# Shaping a nanobody against a Thermotogota PC4-domain protein

The starting design was a nanobody (VHH) of 121 residues, modelled against a transcriptional coactivator p15 (PC4) C-terminal domain-containing protein from Thermotogota.

Target sequence: MQVIDKNETERIQIEMKSYKGKDYMDIRLFFKNDDGEWLPTKKGVTVGVNKLNDFVEAFKKEQESKPVES

Starting nanobody: DVQLQESGGGSVQAGGSLTLSCTASGLSNRDTVMGWYRQAPGKERELIATILGGFVASYKDSVQGRFIITRDNTGDNTKSTVTLQMNRLKPEDTAVYYCNTYDDDRGEDTWGQGTRVTVSS

Co-folded model of the target and the binder:
Amino acid sequence: MQVIDKNETERIQIEMKSYKGKDYMDIRLFFKNDDGEWLPTKKGVTVGVNKLNDFVEAFKKEQESKPVES
Amino acid sequence: DVQLQESGGGSVQAGGSLTLSCTASGLSNRDTVMGWYRQAPGKERELIATILGGFVASYKDSVQGRFIITRDNTGDNTKSTVTLQMNRLKPEDTAVYYCNTYDDDRGEDTWGQGTRVTVSS
Repeated sequence: MQVIDKNETERIQIEMKSYKGKDYMDIRLFFKNDDGEWLPTKKGVTVGVNKLNDFVEAFKKEQESKPVES
Repeated sequence: DVQLQESGGGSVQAGGSLTLSCTASGLSNRDTVMGWYRQAPGKERELIATILGGFVASYKDSVQGRFIITRDNTGDNTKSTVTLQMNRLKPEDTAVYYCNTYDDDRGEDTWGQGTRVTVSS
């Protein structure tokens, strides 16, 4: 599981998960409750393992498309 | 009002399995977070598994690979059944297990009454 902190009560969790025999990548905002436990929010997406390479390629292409100054 | 009823607790030898069940009624929708907490004697209550909606499951490291959370949302959209299949149980898993729902629209938890699990060495 990989974590990107946003603030003291919110973080992005990136984690490979499995449910009923199907594997997927989950990218999701989690929030910290009053007991200090991290709970999932509805803000997120899942990417099937058969689409992970396509996802990574699209993500990198979008990152590389930064505006050129001049 | 949301109401939760746990079942399936009991005693088992180490290495054994148990299945806990939680029936929820009065849910506002099927996208709520449902989960299981446990509290061992003399310890704080800890979150061990959650399921968001119908399939997004998360686990505490101490139970990952041994416990399986599933959720049945068929039928009435105000009702749901969540199951915790507990395999390869250890004496450390001895606790009272609580079903929980969290409604992020209201910022409120609802708790079941708990079901006791005892794992003998």

All structures and outcomes here were predicted by computation and judged at the interface, not measured. Residues are numbered sequentially along each chain, without an antibody numbering scheme.

The nanobody lay across the target's strands and neighbouring loops, with its second binding loop, CDR2, supplying many of the contacts. The backbones of binder Gly54, Phe55 and Ala57 hydrogen-bonded to target Tyr19, Tyr24 and Lys17, respectively, while binder Leu52 and Val56 rested against target Arg28. In CDR1, Asp31 met target Lys42 and Val33 met target Pro40. In CDR3, Tyr102 leaned on target Phe31 and Leu39. The framework also took part, with contacts including a salt bridge from Arg45 to target Asp35.

Each step made one or more swaps in the parent sequence, meaning the best nanobody up to that point.

## Step 1: Gly54Trp, Phe55Trp and Asp104Glu

Computed binding was essentially unaltered by Gly54Trp, Phe55Trp and Asp104Glu together. Both tryptophans kept the existing backbone hydrogen bonds, and Trp55 added packing against target Tyr24 to that on Tyr19 and Thr46. The longer Glu104 reached target Thr41 and hydrogen-bonded to the backbone of target Lys42, while binder Asp31 lost touch with that lysine. The extra contacts brought no net benefit, so the parent sequence stayed.

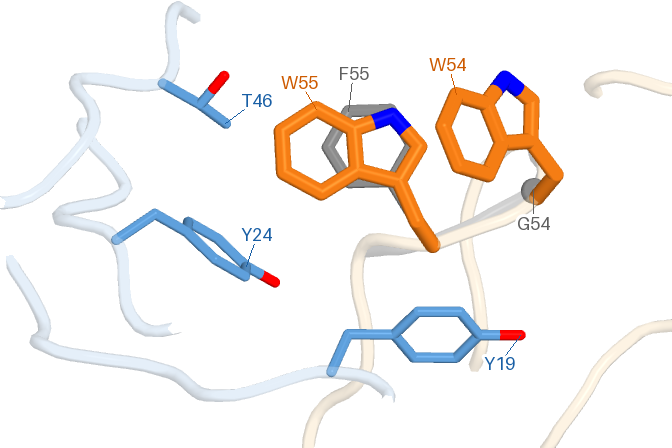
Phe55Trp and Gly54Trp beside target Tyr19, Tyr24 and Thr46, with old side chains in gray, new ones in orange and target residues in blue. In every panel, a dashed line is a polar contact in that particular model; the text goes by what most predictions agree on, which may be fewer bonds.

## Step 2: Asp31Tyr, Phe55Trp and Val56Thr

With Asp31Tyr, Phe55Trp and Val56Thr, the predicted interface was likely worse than that of the parent sequence. All three original residues had touched the target, but the variant could not be placed reliably, so its own contacts were unknown. No single swap could be blamed, and none was kept.

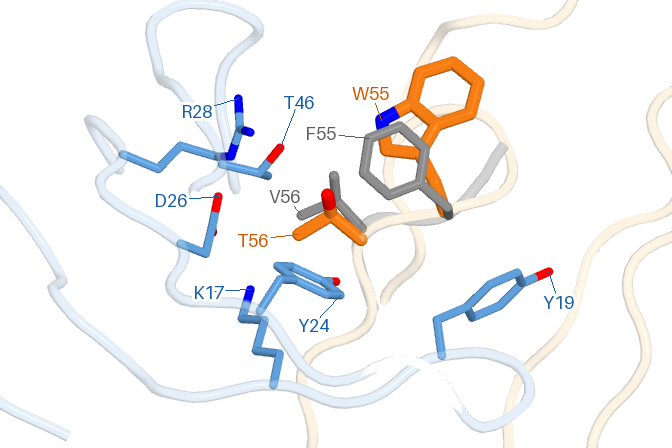
Phe55Trp and Val56Thr, overlaid on the parent's pose, near target Tyr19, Tyr24, Arg28 and Thr46.

## Step 3: Gly54Tyr

For Gly54Tyr, the predicted outcome was a loss of affinity. Gly54 had bonded to target Tyr19 through its backbone, and the variant had no dependable pose. A simple lack of room seemed a poor explanation, since tryptophan had been tolerated here alongside other swaps in step 1. Glycine stayed.

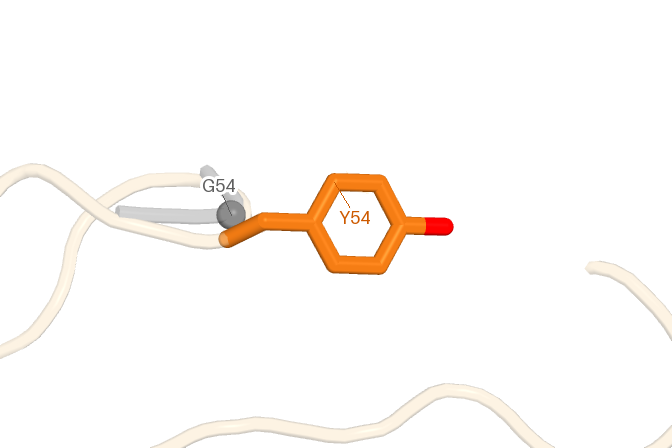
Gly54Tyr, with no target residue near enough to be drawn.

## Step 4: Phe55Gly

With Phe55Gly, binding was predicted to improve. The phenylalanine had lain against target Tyr19 and Thr46 and made a backbone hydrogen bond to target Tyr24, whereas glycine only grazed the two tyrosines. Binder Leu47 gained contact with target Leu39, but binder Leu52 left target Lys42 and binder Gly54 lost its bond to target Tyr19.

These changes, mostly losses, did not explain the gain, though glycine's flexibility may have let CDR2 settle more comfortably. Phe55Gly entered the parent sequence.

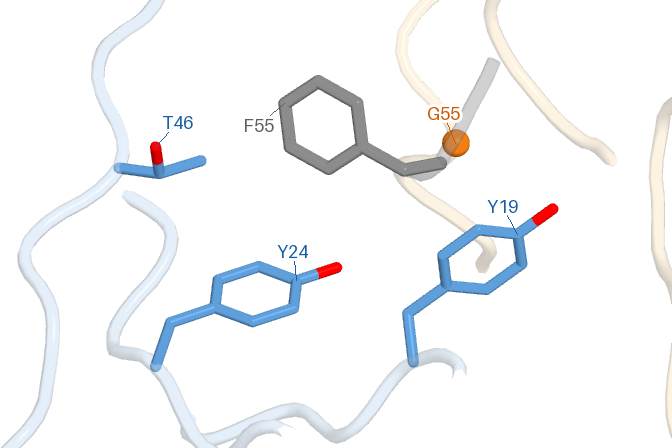
Phe55Gly beside target Tyr19, Tyr24 and Thr46.

## Step 5: Gly55Arg, Val56Ile and Asp104His

Gly55Arg, Val56Ile and Asp104His were computed to leave binding about the same. Arg55 lay along target Tyr19 and restored the backbone bond to target Tyr24, and Ile56 touched both Tyr24 and Arg28 of the target. Where Asp104 had only brushed target Thr41, His104 met target Phe31 and bonded to the backbone of target Pro40.

Among other shifts, binder Asp31 gained a salt bridge to target Lys42, while target Asp35 lost its bridge to binder Arg45 and sat near the like charge of binder Asp109. Gains and losses may have cancelled, and the parent sequence was retained.

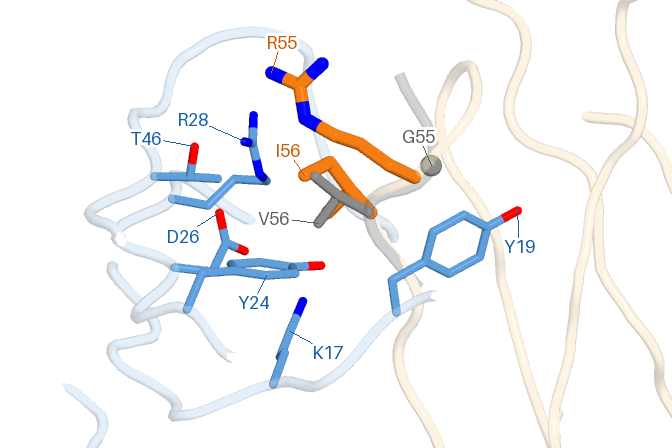
Val56Ile and Gly55Arg near target Tyr19, Tyr24 and Arg28.

## Step 6: Glu108Lys

The modelled interface for Glu108Lys was likely poorer than the parent's. This CDR3 glutamate had made no lasting contact with the target, and the variant's placement was uncertain, so contacts could not account for the cost of reversing the charge. The swap was dropped.

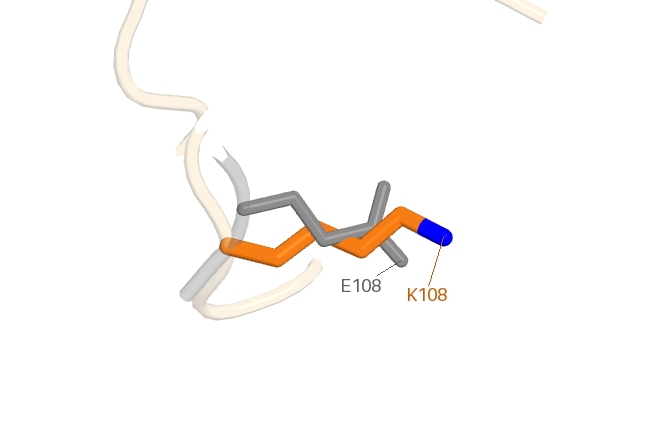
Glu108Lys, with no target residue close enough to appear.

## Step 7: Leu52Glu, Val56His and Ser58Trp

The prediction for Leu52Glu, Val56His and Ser58Trp was a large loss of affinity. In the parent sequence, Leu52 had nestled against target Arg28, Pro40 and Thr41, Val56 had touched the same arginine, and Ser58 had hydrogen-bonded to target Lys17. No trustworthy pose emerged. Putting a charge in a packed position or replacing a small hydroxyl with a bulky ring could each have hurt, and the set was discarded.

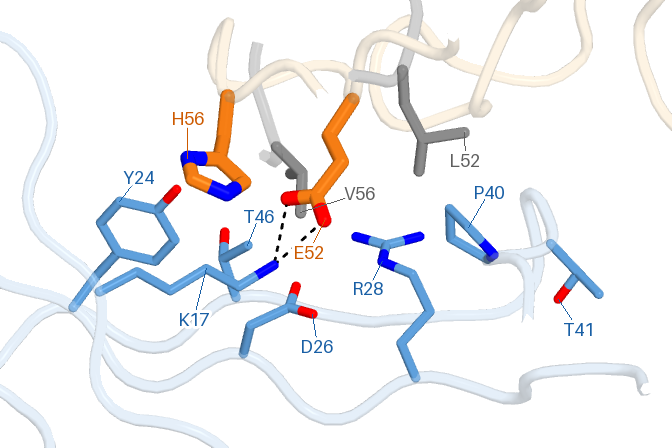
Leu52Glu and Val56His near target Tyr24, Arg28, Pro40 and Thr41.

## Step 8: Val56Tyr and Asp109Arg

With Val56Tyr and Asp109Arg, predicted binding suffered badly. Val56 had rested on target Arg28, while Asp109 had no regular partner. The variant could not be positioned with confidence, leaving it unclear whether the larger ring or the reversed charge was responsible. The parent sequence stood.

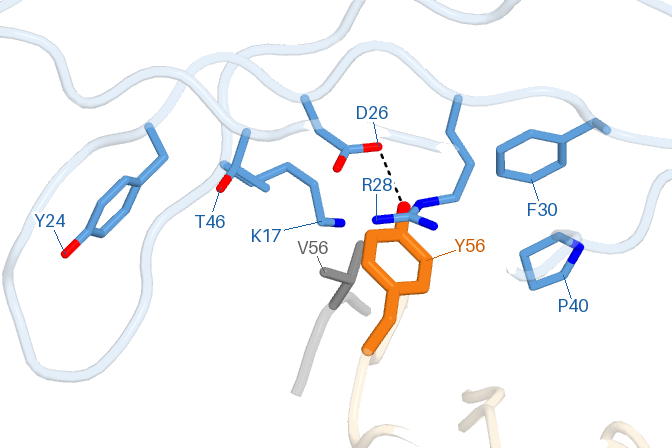
Val56Tyr near target Lys17, Tyr24, Asp26, Arg28 and Thr46.

## Step 9: Leu52Pro and Ala57Gly

Much weaker binding was computed for Leu52Pro with Ala57Gly. Leu52 had covered target Arg28, Pro40 and Thr41, and the Ala57 backbone had bonded to target Lys17. Proline restricts a backbone and glycine loosens it, so the pair may have disturbed the shape of CDR2, although there was no reliable pose to show this. Neither was kept.

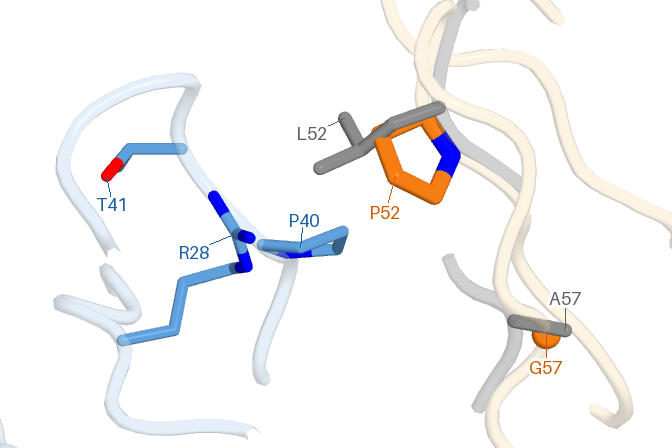
Leu52Pro and Ala57Gly, overlaid on the parent's pose, with target Arg28, Pro40 and Thr41.

## Step 10: Thr32Glu, Ser58Val and Tyr102Phe

After Thr32Glu, Ser58Val and Tyr102Phe, the predicted interface was likely far worse than the parent's. Thr32 had no stable contact, Ser58 had bonded to target Lys17, and Tyr102 had leaned on target Phe31 and Leu39. The swaps added a charge and removed two hydroxyls, but with the new pose unresolved, the loss of serine's bond was only one possible cause. All three were dropped.

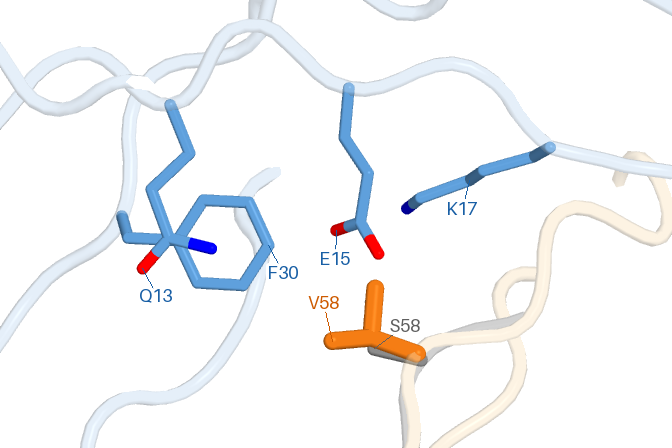
Ser58Val, overlaid on the parent's pose, near target Gln13, Glu15, Lys17 and Phe30.

## Step 11: Val56Tyr

For Val56Tyr alone, the predicted outcome was a large drop in affinity. Replacing the compact valine on target Arg28 again left no credible pose, so the tyrosine could do harm without the Asp109Arg of step 8. Perhaps the loop, as it then stood, could not present the ring suitably. Valine stayed.

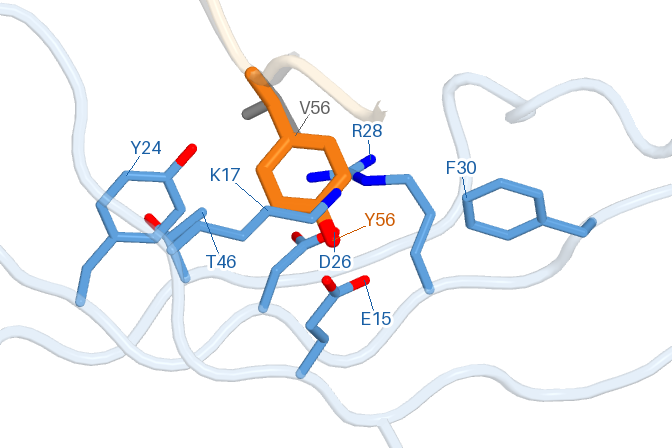
Val56Tyr, overlaid on the parent's pose, near target Lys17, Tyr24, Arg28 and Thr46.

## Step 12: Val56Tyr, Ala57Pro and Asp109Arg

With Val56Tyr, Ala57Pro and Asp109Arg, predicted binding improved. Where valine had met only target Arg28, Tyr56 spread over target Tyr24, Arg28 and Thr46 and made a backbone bond to target Lys17. Pro57 kept alanine's backbone bond to that lysine and added packing against target Tyr19.

Arg109 formed salt bridges with target Asp35 and Glu37, acids that the former aspartate would tend to repel. Binder Arg45 and Leu47 lost their respective bonds to those acids, binder Tyr37 switched from target Asn33 to target Glu37, and binder Tyr102 picked up target Asn33.

Only Ala57Pro separated this variant from that of step 8, so proline made the difference in this setting, plausibly by holding the loop in a shape that suited the tyrosine. All three swaps joined the parent sequence.

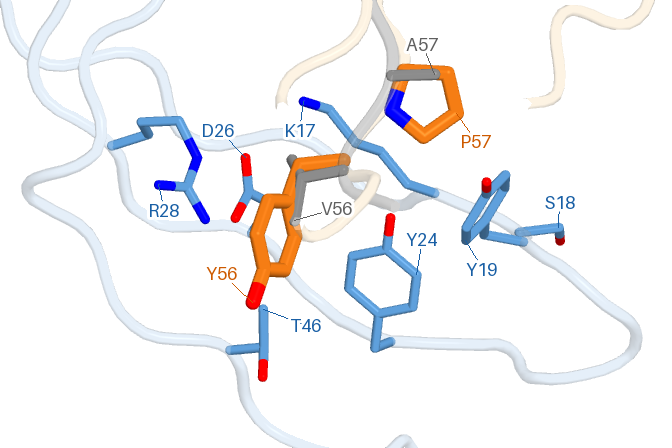
Val56Tyr and Ala57Pro beside target Lys17, Tyr19, Tyr24, Arg28 and Thr46.

## Step 13: Ile51Val and Pro57Met

Computed binding was far weaker for Ile51Val with Pro57Met. Both original residues had pressed against target Tyr19, and the variant had no convincing placement. Shortening one side chain and removing the other's backbone restraint may have undermined CDR2, though the effects could not be separated. Both swaps were discarded.

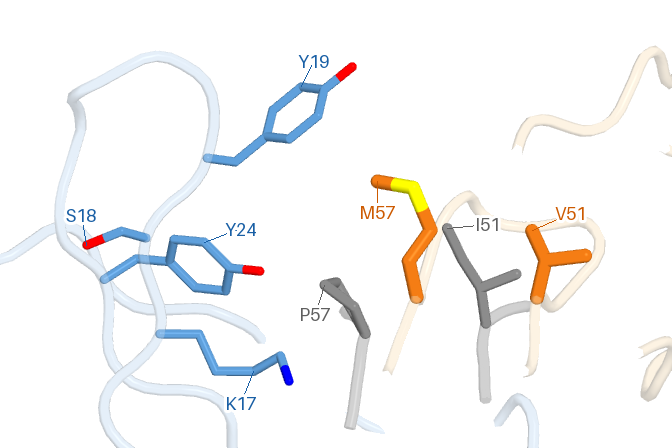
Pro57Met and Ile51Val near target Lys17, Ser18, Tyr19 and Tyr24.

## Step 14: Val33Tyr, Pro57Arg and Arg109His

The modelled interface for Val33Tyr, Pro57Arg and Arg109His was likely much poorer than the parent's. These swaps enlarged the residue on target Pro40, removed the proline on target Tyr19, and offered target Asp35 and Glu37 a mostly neutral histidine in place of arginine. Any could have mattered, and the pose was too uncertain to tell. The parent sequence was unchanged.

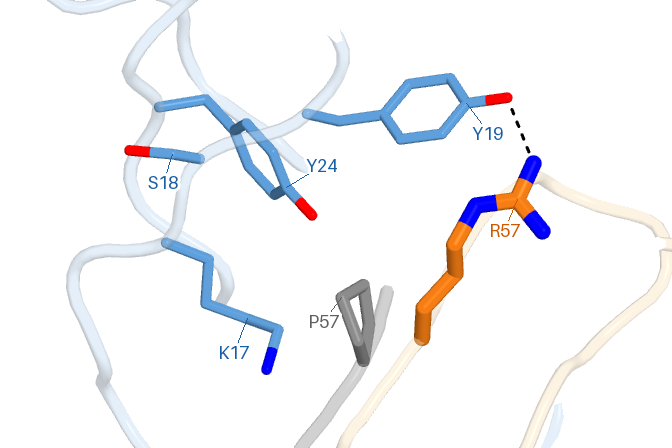
Pro57Arg near target Lys17, Ser18, Tyr19 and Tyr24.

## Step 15: Val33Ile, Leu52Tyr and Tyr102Phe

Val33Ile, Leu52Tyr and Tyr102Phe gave a large predicted loss of affinity. Val33 and Leu52 had both touched target Pro40, so enlarging them together may have crowded it. Tyr102, which had contacted target Phe31, Asn33 and Leu39, also lost its hydroxyl. No firm pose was available to test either explanation, and the swaps were dropped.

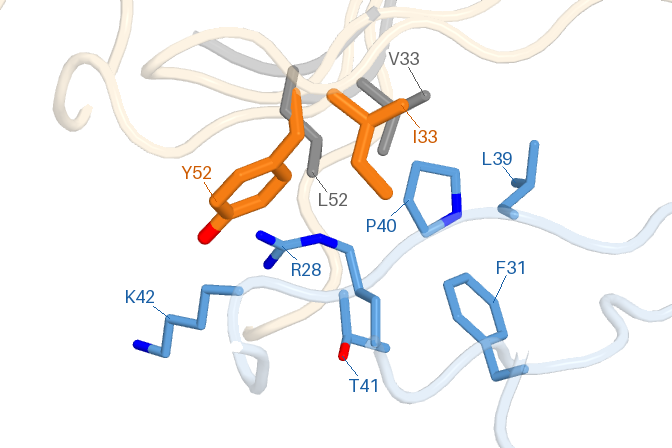
Leu52Tyr and Val33Ile near target Arg28, Leu39, Pro40, Thr41 and Lys42.

## Step 16: Tyr56Thr

With Tyr56Thr, binding was predicted to suffer. The tyrosine's broad packing and backbone bond gave way to glancing contacts with target Lys17, Tyr24, Asp26 and Arg28. Binder Tyr102 also parted from target Asn33, and binder Asp104 from target Phe31. With Pro57 in place, the large ring apparently filled a space that threonine could not, and Tyr56 stayed.

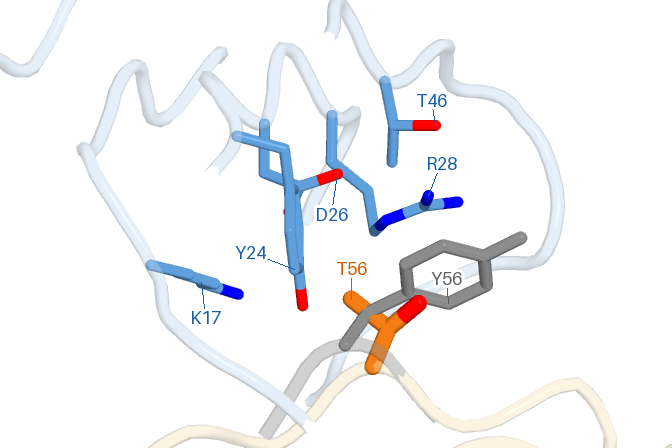
Tyr56Thr beside target Lys17, Tyr24, Asp26, Arg28 and Thr46.

## Step 17: Asp104His and Gly107Arg

For Asp104His with Gly107Arg, computed binding was much tighter. Asp104 had touched only target Phe31, whereas His104 fitted against target Phe31, Leu39 and Thr41 and hydrogen-bonded to the backbone of target Pro40. Gly107 had no consistent contact, but Arg107 reached a salt bridge with target Asp34. Binder Tyr102 gave up its contact with target Phe31.

A ring able to donate a hydrogen bond probably suited this largely nonpolar patch better than a carboxylate. Still, His104 had been part of a neutral combination in step 5, and neither swap was tried alone, so the credit belonged to the pair. Both were carried forward.

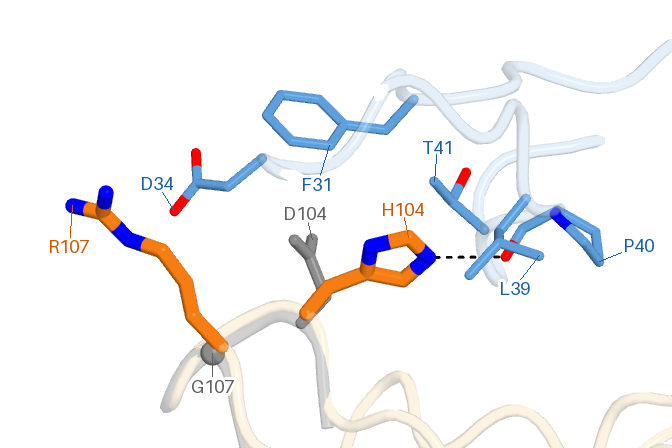
Asp104His and Gly107Arg with target Phe31, Asp34, Leu39, Pro40 and Thr41.

## The final design and what the target wants

The best design came from step 17 and carried Phe55Gly, Val56Tyr, Ala57Pro, Asp104His, Gly107Arg and Asp109Arg. It was predicted to bind far better than the starting nanobody, with moderate confidence in its modelled interface.

Final nanobody: DVQLQESGGGSVQAGGSLTLSCTASGLSNRDTVMGWYRQAPGKERELIATILGGGYPSYKDSVQGRFIITRDNTGDNTKSTVTLQMNRLKPEDTAVYYCNTYDHDRRERTWGQGTRVTVSS

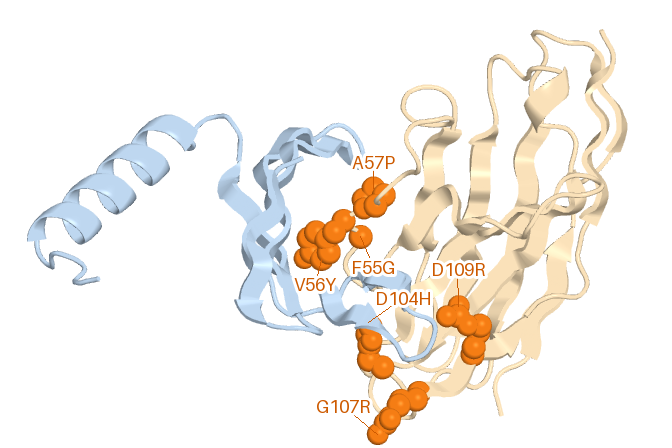
The whole final complex, with the target in pale blue, the binder in pale orange and side chains that differ from the start as orange spheres.

The predictions favor a CDR2 shaped to lie along target Lys17, Tyr19, Tyr24 and Arg28. In the binder, that means glycine over phenylalanine at 55 and tyrosine at 56 paired with proline at 57. They also favor keeping aliphatic Val33, Ile51 and Leu52, the small hydrogen-bonding Ser58 and aromatic Tyr102, although these were changed only in combinations.

In CDR3, the predictions favor histidine at 104 against target Phe31, Leu39 and Thr41, together with arginines at 107 and 109 facing the target's acidic Asp34, Asp35 and Glu37.

They argue against tyrosine at binder position 54, lysine at 108, threonine at 56, and tyrosine at 56 without the neighbouring proline. They also disfavor combinations that remove that proline or put a charge, a proline or a large ring at 52. Above all, they favor judging neighbouring swaps together, because a side chain that is costly in one loop sequence can help carry the interface in another.